# Fitting a helical minibinder to a YCII-related protein

A binder for this site has to cover exposed hydrophobic side chains while satisfying the charged and polar groups around them. The target is a YCII-related domain-containing protein from Actinomycetes, and the site spans a helix and its neighbouring strands. Every structure and binding outcome here comes from computation, not measurement.

Target sequence: MKYLLLIYNNSAADPDPEARLQGHVTLFKELNEAGTVLSSAALGGAGVQTVRTHGRGGAPAVTDGPFLEAKELLAGYYLVDCETPEEAAAIAARIPCGVGGAVEIRPVNEAVTDAVRGDAPYRI

Starting binder, 87 residues: MSRRRRRRRRRRERRREREDEAFLFYAMDMFNEIVELIRRGNPEEAERLMERLMREAQGYSPALRRLMQLLDDYFREILERHRRRQQ

The two are predicted to dock like this:
Amino acid sequence: MKYLLLIYNNSAADPDPEARLQGHVTLFKELNEAGTVLSSAALGGAGVQTVRTHGRGGAPAVTDGPFLEAKELLAGYYLVDCETPEEAAAIAARIPCGVGGAVEIRPVNEAVTDAVRGDAPYRI
Amino acid sequence: MSRRRRRRRRRRERRREREDEAFLFYAMDMFNEIVELIRRGNPEEAERLMERLMREAQGYSPALRRLMQLLDDYFREILERHRRRQQ
Repeated sequence: MKYLLLIYNNSAADPDPEARLQGHVTLFKELNEAGTVLSSAALGGAGVQTVRTHGRGGAPAVTDGPFLEAKELLAGYYLVDCETPEEAAAIAARIPCGVGGAVEIRPVNEAVTDAVRGDAPYRI
Repeated sequence: MSRRRRRRRRRRERRREREDEAFLFYAMDMFNEIVELIRRGNPEEAERLMERLMREAQGYSPALRRLMQLLDDYFREILERHRRRQQ
């Protein structure tokens, strides 16, 4: 089953960015040996926008910022292929997201995704 | 020198850190494609892509370049294992 691991940082307080990046490399190497990582990216905090569409023919509304406002910012993701949700949680626990950060785990809806994509590889 | 100069220096440092992080994640994602090329029997293309990543990494901090060297070392291990299986 595929899981999207959403990394939220409280970014102003990263005391050792090099150690955090090293933690990502170490984790990536282990996951790659297992064939677990499908995709990953760091996500920007600047330039985030939200687009809303109106069903009555109004023009789309574009506003700055994320749809849901929170102190923690979505800073990156891993897409992983695991056999169990316990495995996904164990991976998430190893993600170095810093003080006040968190990882949100979302299972991918594979029934809908498979109906659209088939065997197409995941791409950024 | 003032708070203003210190704030500007800290902003530049954070920008470089974000750029390093963005490149590292890009490189890790490309690494998945590189390994897949080896599995499909195309190690020459895999080597070209890994070499491109290492060239691109030269524009980043020394810390990032060290981390990229670890990824390149790992790539070479994978390539060696692949070659042994072909015997």

The binder's first helix lays Leu24, Phe25, Met28 and Phe31 across the site. Its third helix follows the target helix, with salt bridges to target Glu18 and Glu33 at either end. Each round mutates the best design so far, and mutated residues always belong to the binder.

## Round 1

Ala22 goes to Gly, Phe25 to Tyr and Tyr74 to Met. Ala22 grazes target Ala42, Phe25 sits among target His24, Ser40, Ala41, Ala42 and Tyr78, and Tyr74 hydrogen-bonds to target Asn32 and Glu33.

Computationally, this binder compares very unfavorably with the start. No reliable binding pose emerges. Glycine may loosen the helix, and methionine cannot reproduce tyrosine's hydrogen bonds, but the effects are inseparable.

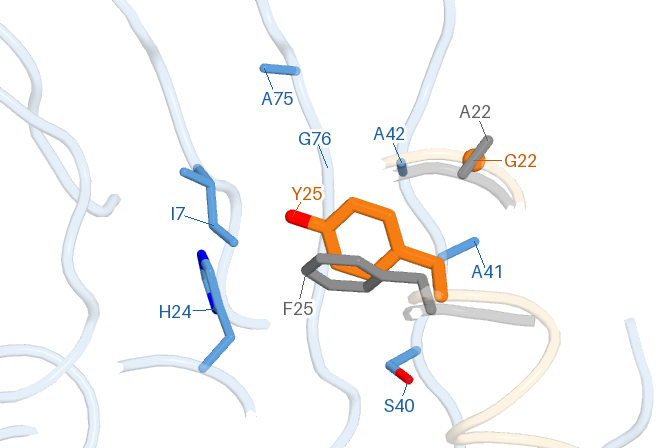
Phe25 to Tyr and Ala22 to Gly, overlaid on the earlier pose, with old side chains gray, new ones orange and target residues, including His24 and Ala42, blue. Here and below, any dashes link polar atoms that lie close in one sampled model; the text counts only contacts that most of the models share.

## Round 2

Leu71, which rests against target Phe28 from the third helix, becomes Glu.

Following this mutation, the binder is predicted to bind far less tightly, with no dependable placement. The likely cost is burying a carboxylate against an aromatic ring.

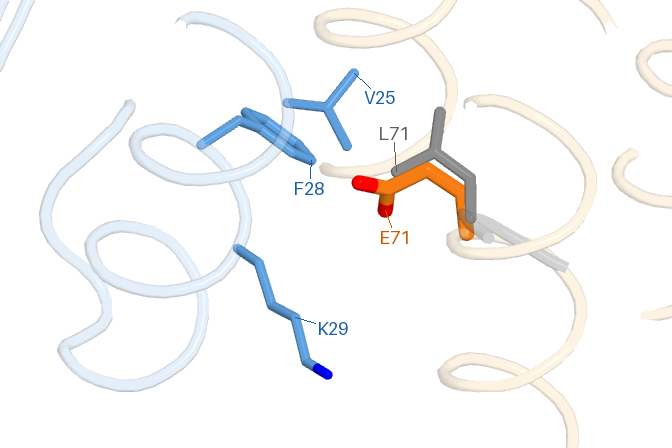
Leu71 to Glu on the earlier pose, beside target Val25, Phe28 and Lys29.

## Round 3

Met28, which meets target Phe28 from the first helix, becomes Glu.

Introduced into the binder, this mutation severely compromises predicted affinity. The complex is left uncertain, but this hydrophobic patch again seems to reject charge.

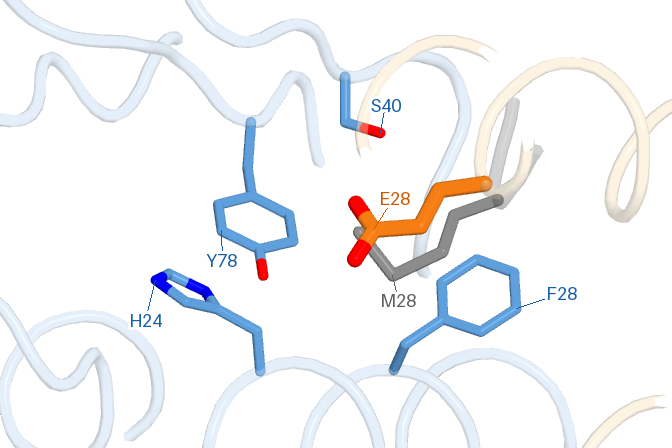
Met28 to Glu on the earlier pose, among target His24, Phe28 and Tyr78.

## Round 4

Phe25 goes to Leu, Leu70 to Phe and Tyr74 to Phe. Phe25 lies against the target strands, Leu70 brushes target Gln22, and Tyr74 contacts target Lys29, Asn32 and Glu33.

In the calculations, this variant binds much worse than the start and finds no convincing pose. Losing the ring at 25 or the hydroxyl at 74 could be responsible, as could crowding at 70.

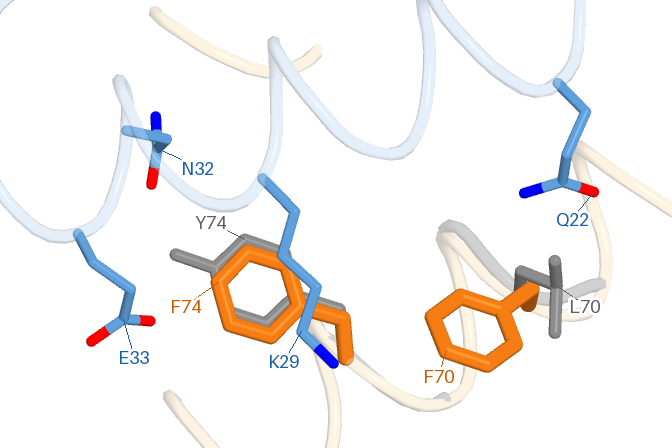
Tyr74 to Phe and Leu70 to Phe on the earlier pose, near target Gln22, Asn32 and Glu33.

## Round 5

Arg66, the third helix's salt-bridge partner for target Glu18, becomes Asn.

After this change, the binder is expected to hold the target far more weakly. Its position is unresolved. Short, neutral asparagine presumably cannot replace the charge pair.

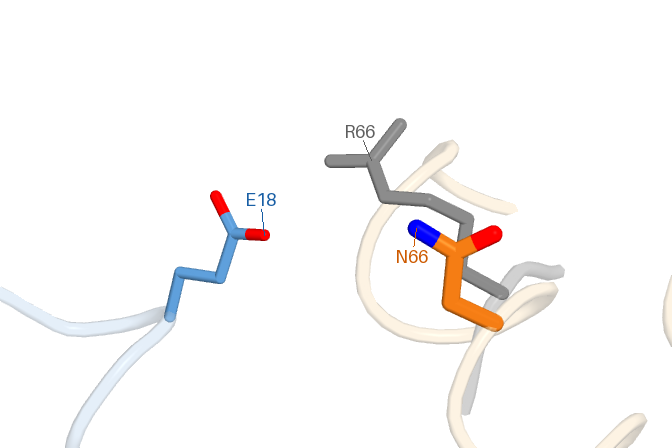
Arg66 to Asn on the earlier pose, opposite target Glu18.

## Round 6

Arg81, which pairs with target Glu33 near the end of the third helix, becomes Ser.

The mutation gives a sharply reduced computed affinity and no trustworthy pose. Serine lacks arginine's reach and charge, suggesting that this peripheral salt bridge also matters.

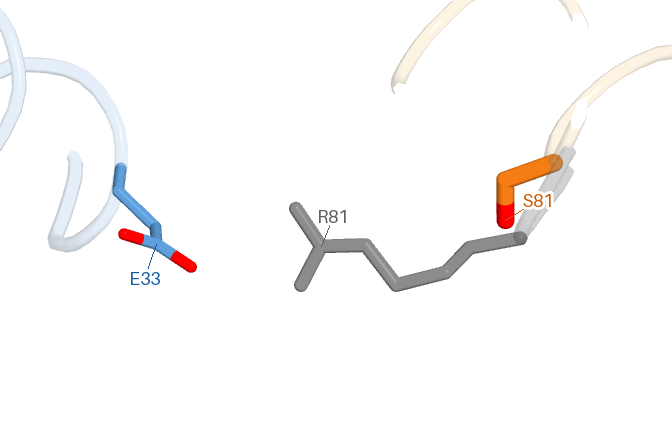
Arg81 to Ser, with target Glu33.

## Round 7

Glu21 goes to Val, Ala22 to Met and Glu77 to Gln. Glu21 forms a salt bridge with target Arg20 and touches target Leu21, while the other two skim target Ala42 and Lys29, respectively.

Computationally, the triple mutant binds far less well than the start and cannot be placed with confidence. Valine's poor helix propensity may contribute, though no mutation is isolated.

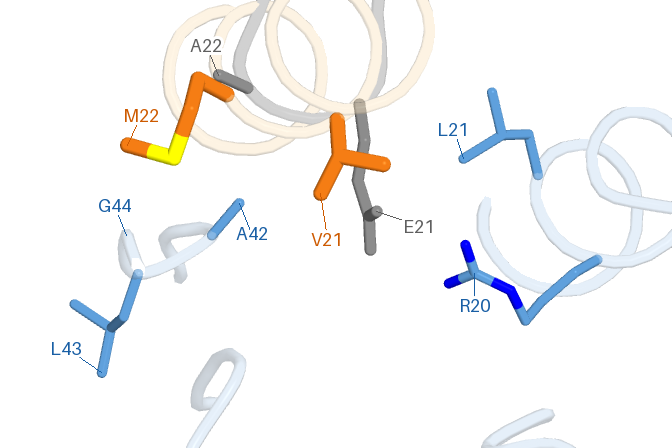
Glu21 to Val and Ala22 to Met on the earlier pose, near target Arg20, Leu21 and Ala42.

## Round 8

Binder Glu33, a first-helix residue with no lasting target contact, becomes Asp.

Following this mutation, the binder is predicted to bind much more tightly. Asp33 forms a salt bridge with target Arg123, and binder Phe25 gains contact with target Ile7. The charge is unchanged, so the shorter side chain probably positions it better. Asp33 is carried forward.

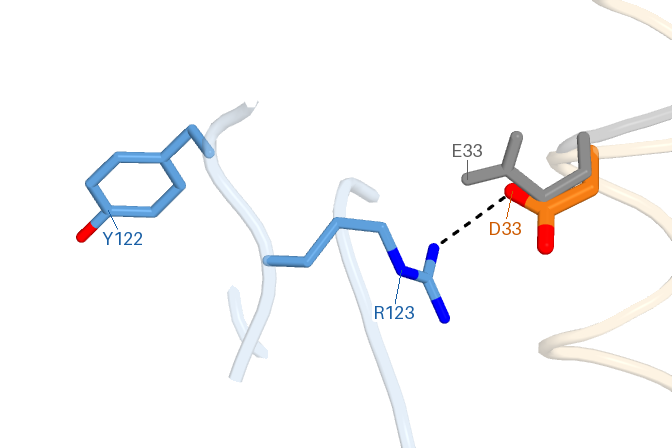
Glu33 to Asp, beside target Tyr122 and Arg123.

## Round 9

Arg66, still paired with target Glu18, becomes His.

With histidine introduced, modelled affinity falls far below that of the best design so far, and no clear pose remains. Like asparagine, histidine is shorter than arginine, and it is mostly uncharged, so this position seems to need a long cation.

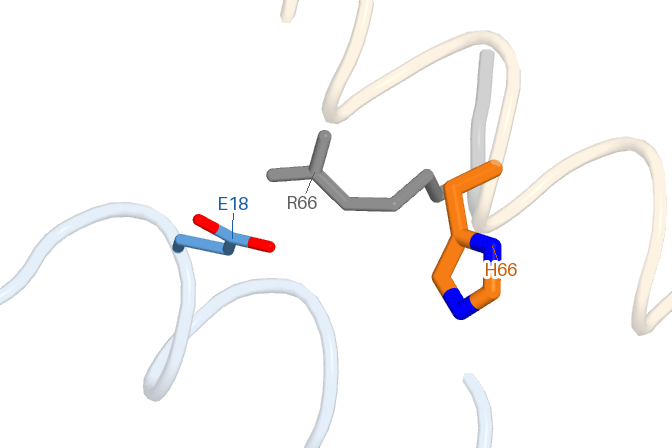
Arg66 to His on the earlier pose, facing target Glu18.

## Round 10

Binder Asn32 becomes Ile. From the first helix, the asparagine touches target Phe28 and hydrogen-bonds to target Asn32.

Computationally, the binder carrying Ile32 compares favorably with the best design so far. It gives up the hydrogen bond but nestles against target Phe28, Val37 and Leu38. Broader hydrophobic burial apparently outweighs the polar contact, and Ile32 is kept.

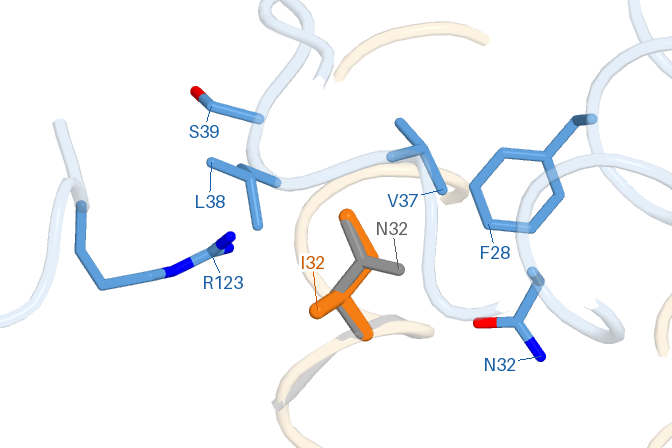
Asn32 to Ile, among target Phe28, Asn32, Val37 and Leu38.

## Round 11

Glu17, which leans on target Pro17 from the first helix, becomes Gln.

After this mutation, the binder is expected to bind about as tightly as before. The similarly shaped Gln17 keeps the proline contact, which probably does not depend on charge. The change is not adopted.

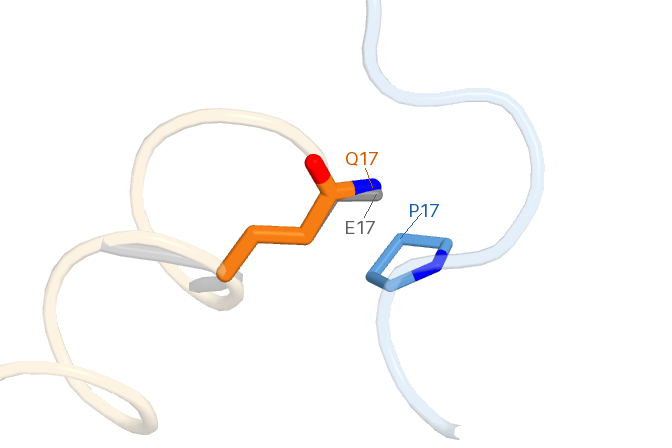
Glu17 to Gln, next to target Pro17.

## Round 12

Asp20 goes to Ile, Met28 to Leu and Asp33 to Arg. Asp20 grazes target Leu21, Met28 contacts target Phe28 and Tyr78, and Asp33 pairs with target Arg123.

Together, these mutations badly compromise predicted affinity. Ile20 adds little contact, Leu28 keeps target Phe28 but loses Tyr78, and Arg33 finds no steady partner. Both the broken salt bridge and the thinner packing are plausible causes.

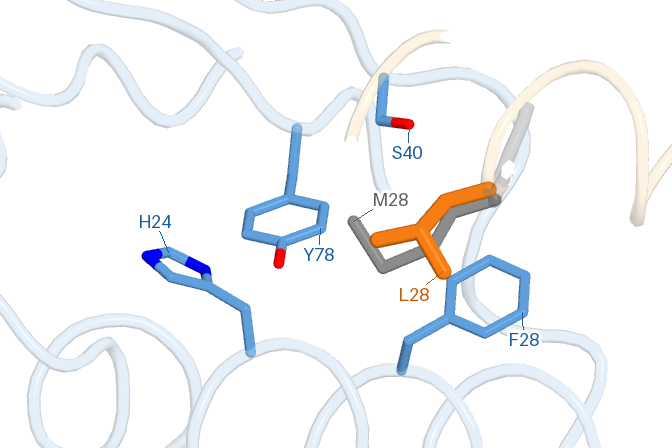
Met28 to Leu, with target His24, Phe28 and Tyr78.

## Round 13

Phe25 alone becomes Tyr. Its ring is surrounded by target Ile7, His24, Ser40, Ala41, Ala42 and Tyr78.

In the model, this binder compares unfavorably with the best design so far. Tyr25 reaches target Gly76 and keeps a backbone hydrogen bond to target Ser40, but loses packing against that serine and target His24. The hydroxyl likely displaces the ring in a pocket that phenylalanine already fills.

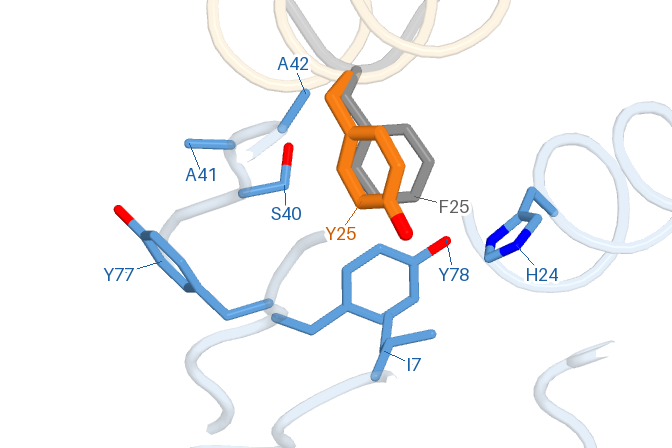
Phe25 to Tyr, among target Ile7, His24, Ser40 and Tyr78.

## Round 14

Ala22, in glancing contact with target Ala42, becomes Trp.

Following the mutation, predicted binding is about as tight as before. Trp22 lies across target Ala42 and Gly44, so there is room here, but perhaps too little burial to pay off. Ala22 stays.

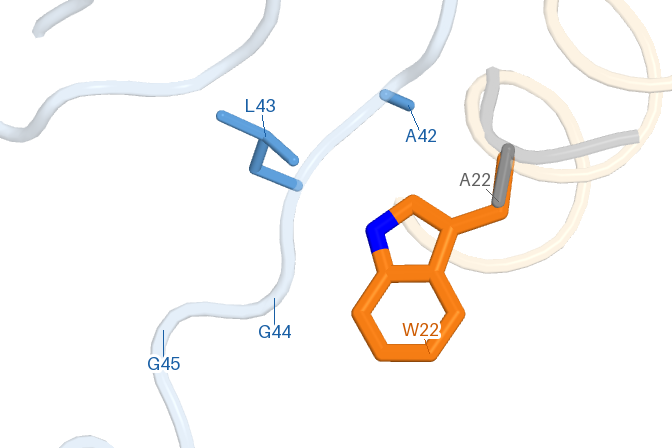
Ala22 to Trp, along target Ala42 through Gly45.

## Round 15

Glu21 goes to Phe, Phe25 to Tyr and Met30 to Lys. Glu21 pairs with target Arg20, Phe25 occupies its pocket, and Met30 has no consistent target contact.

The combination gives a greatly weakened computed affinity. Phe21 trades the salt bridge for packing against target Arg20, Leu21 and His24, Tyr25 loses target Ser40 and Tyr78, and Lys30 remains unengaged. Tyr25 is unfavorable alone and probably explains part of the drop.

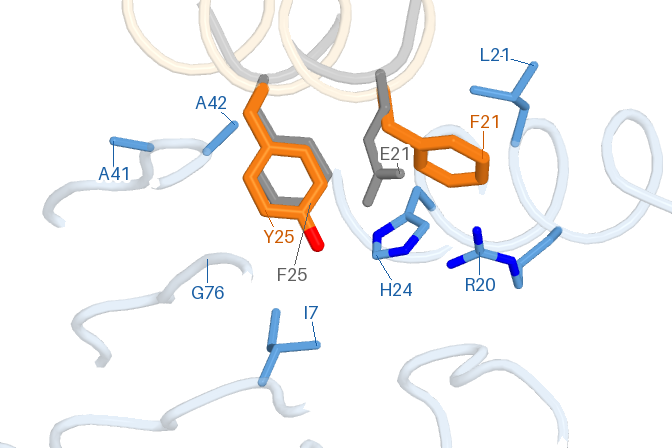
Phe25 to Tyr and Glu21 to Phe, near target Ile7, Arg20, Leu21 and His24.

## Round 16

Along the first helix, Arg14 goes to Ile, Glu17 to Gln and Glu21 to Met. Arg14 just reaches target Ala13, Glu17 touches target Pro17, and Glu21 contacts target Arg20 and Leu21.

Computationally, this variant binds better than the best design so far. Ile14 covers target Ser11, Ala12 and Ala13. Gln17 contacts target Ala13, Asp14 and Pro17, hydrogen-bonding to the aspartate's backbone. Met21 gives up the salt bridge and lies along target Arg20, Leu21 and His24.

A closer fit to the target's loop and helix may explain the gain. Gln17 makes little difference alone, and no single mutation can take the credit. All three are carried forward.

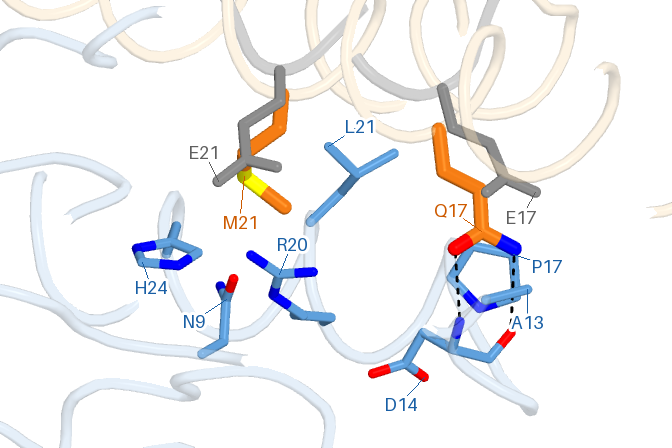
Glu21 to Met and Glu17 to Gln, with target Asp14, Pro17, Arg20 and His24.

## Round 17

Gln17 goes to Ala, Leu67 to Ala and Tyr74 to Arg. Gln17 holds the target loop, Leu67 touches target Glu18, Leu21, Gln22 and Val25, and Tyr74 hydrogen-bonds to target Asn32 and Glu33.

After these changes, the binder is expected to bind far more weakly, with no well-defined pose. The alanines remove packing surface and arginine may repel target Lys29, but their shares are unknown.

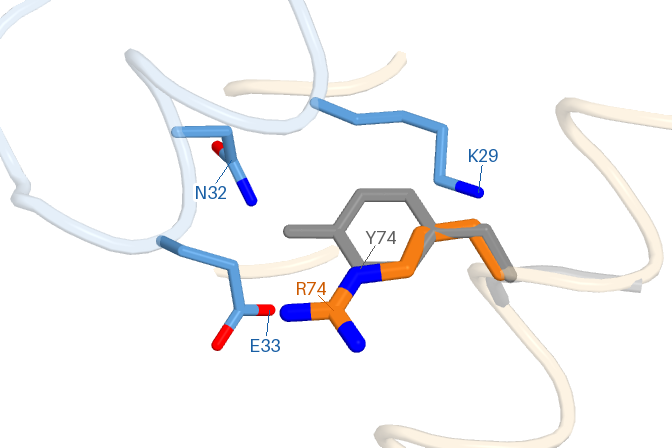
Tyr74 to Arg on the earlier pose, beside target Lys29, Asn32 and Glu33.

## Round 18

Ile14 goes to His, Met28 to Ile and Leu71 to Glu. Ile14 covers the target loop, Met28 meets target Phe28 and Tyr78, and Leu71 touches the same phenylalanine.

Introduced together, they cut predicted affinity steeply and leave the binding mode uncertain. Glu71 could suffice, given its effect alone in round 2.

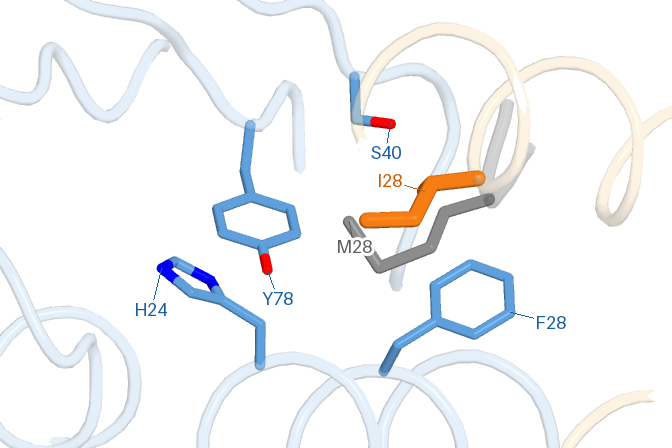
Met28 to Ile on the earlier pose, near target His24, Phe28 and Tyr78.

## Round 19

Leu67, set against target Glu18, Leu21, Gln22 and Val25, becomes Thr.

Computationally, this variant binds comparably to the best design so far. Thr67 retains all of these but target Glu18. Binder Met28 and Leu70 gain packing against target His24 and Gln22, respectively, and binder Glu77 pairs with target Lys29, perhaps compensating for the smaller side chain. Leu67 stays.

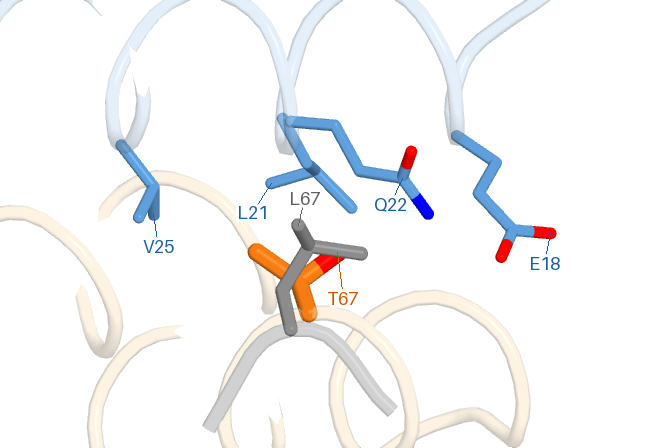
Leu67 to Thr, with target Glu18, Leu21, Gln22 and Val25.

## What the predictions favor

The best design overall comes from round 16 and is predicted to bind far better than the start, with a confidently modelled interface. It carries Arg14 to Ile, Glu17 to Gln, Glu21 to Met, Asn32 to Ile and Glu33 to Asp.

Final sequence: MSRRRRRRRRRREIRRQREDMAFLFYAMDMFIDIVELIRRGNPEEAERLMERLMREAQGYSPALRRLMQLLDDYFREILERHRRRQQ

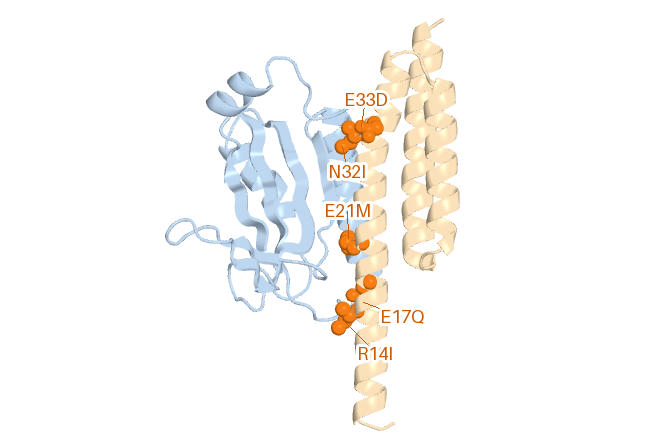
The whole final complex, with the target pale blue, the binder pale orange and side chains that differ from the start as orange spheres.

The predictions favor a hydrophobic centre, with binder Phe25 in the pocket between the target's helix and strands, and binder Met28, Ile32 and Leu71 around target Phe28. Toward the target loop, they favor binder Ile14, Gln17 and Met21 as a set.

At the rim, they favor charges of suitable reach: binder Asp33 for target Arg123, and binder Arg66 and Arg81 for target Glu18 and Glu33. Binder Tyr74 supplies packing and hydrogen bonds, though it is never tested alone. Trp at binder position 22 and Thr at 67 are tolerated without predicted gain.

The changes to avoid, by these predictions, are carboxylates at binder positions 28 and 71, a hydroxyl on the ring at 25, and shorter, neutral replacements for the arginines at 66 and 81.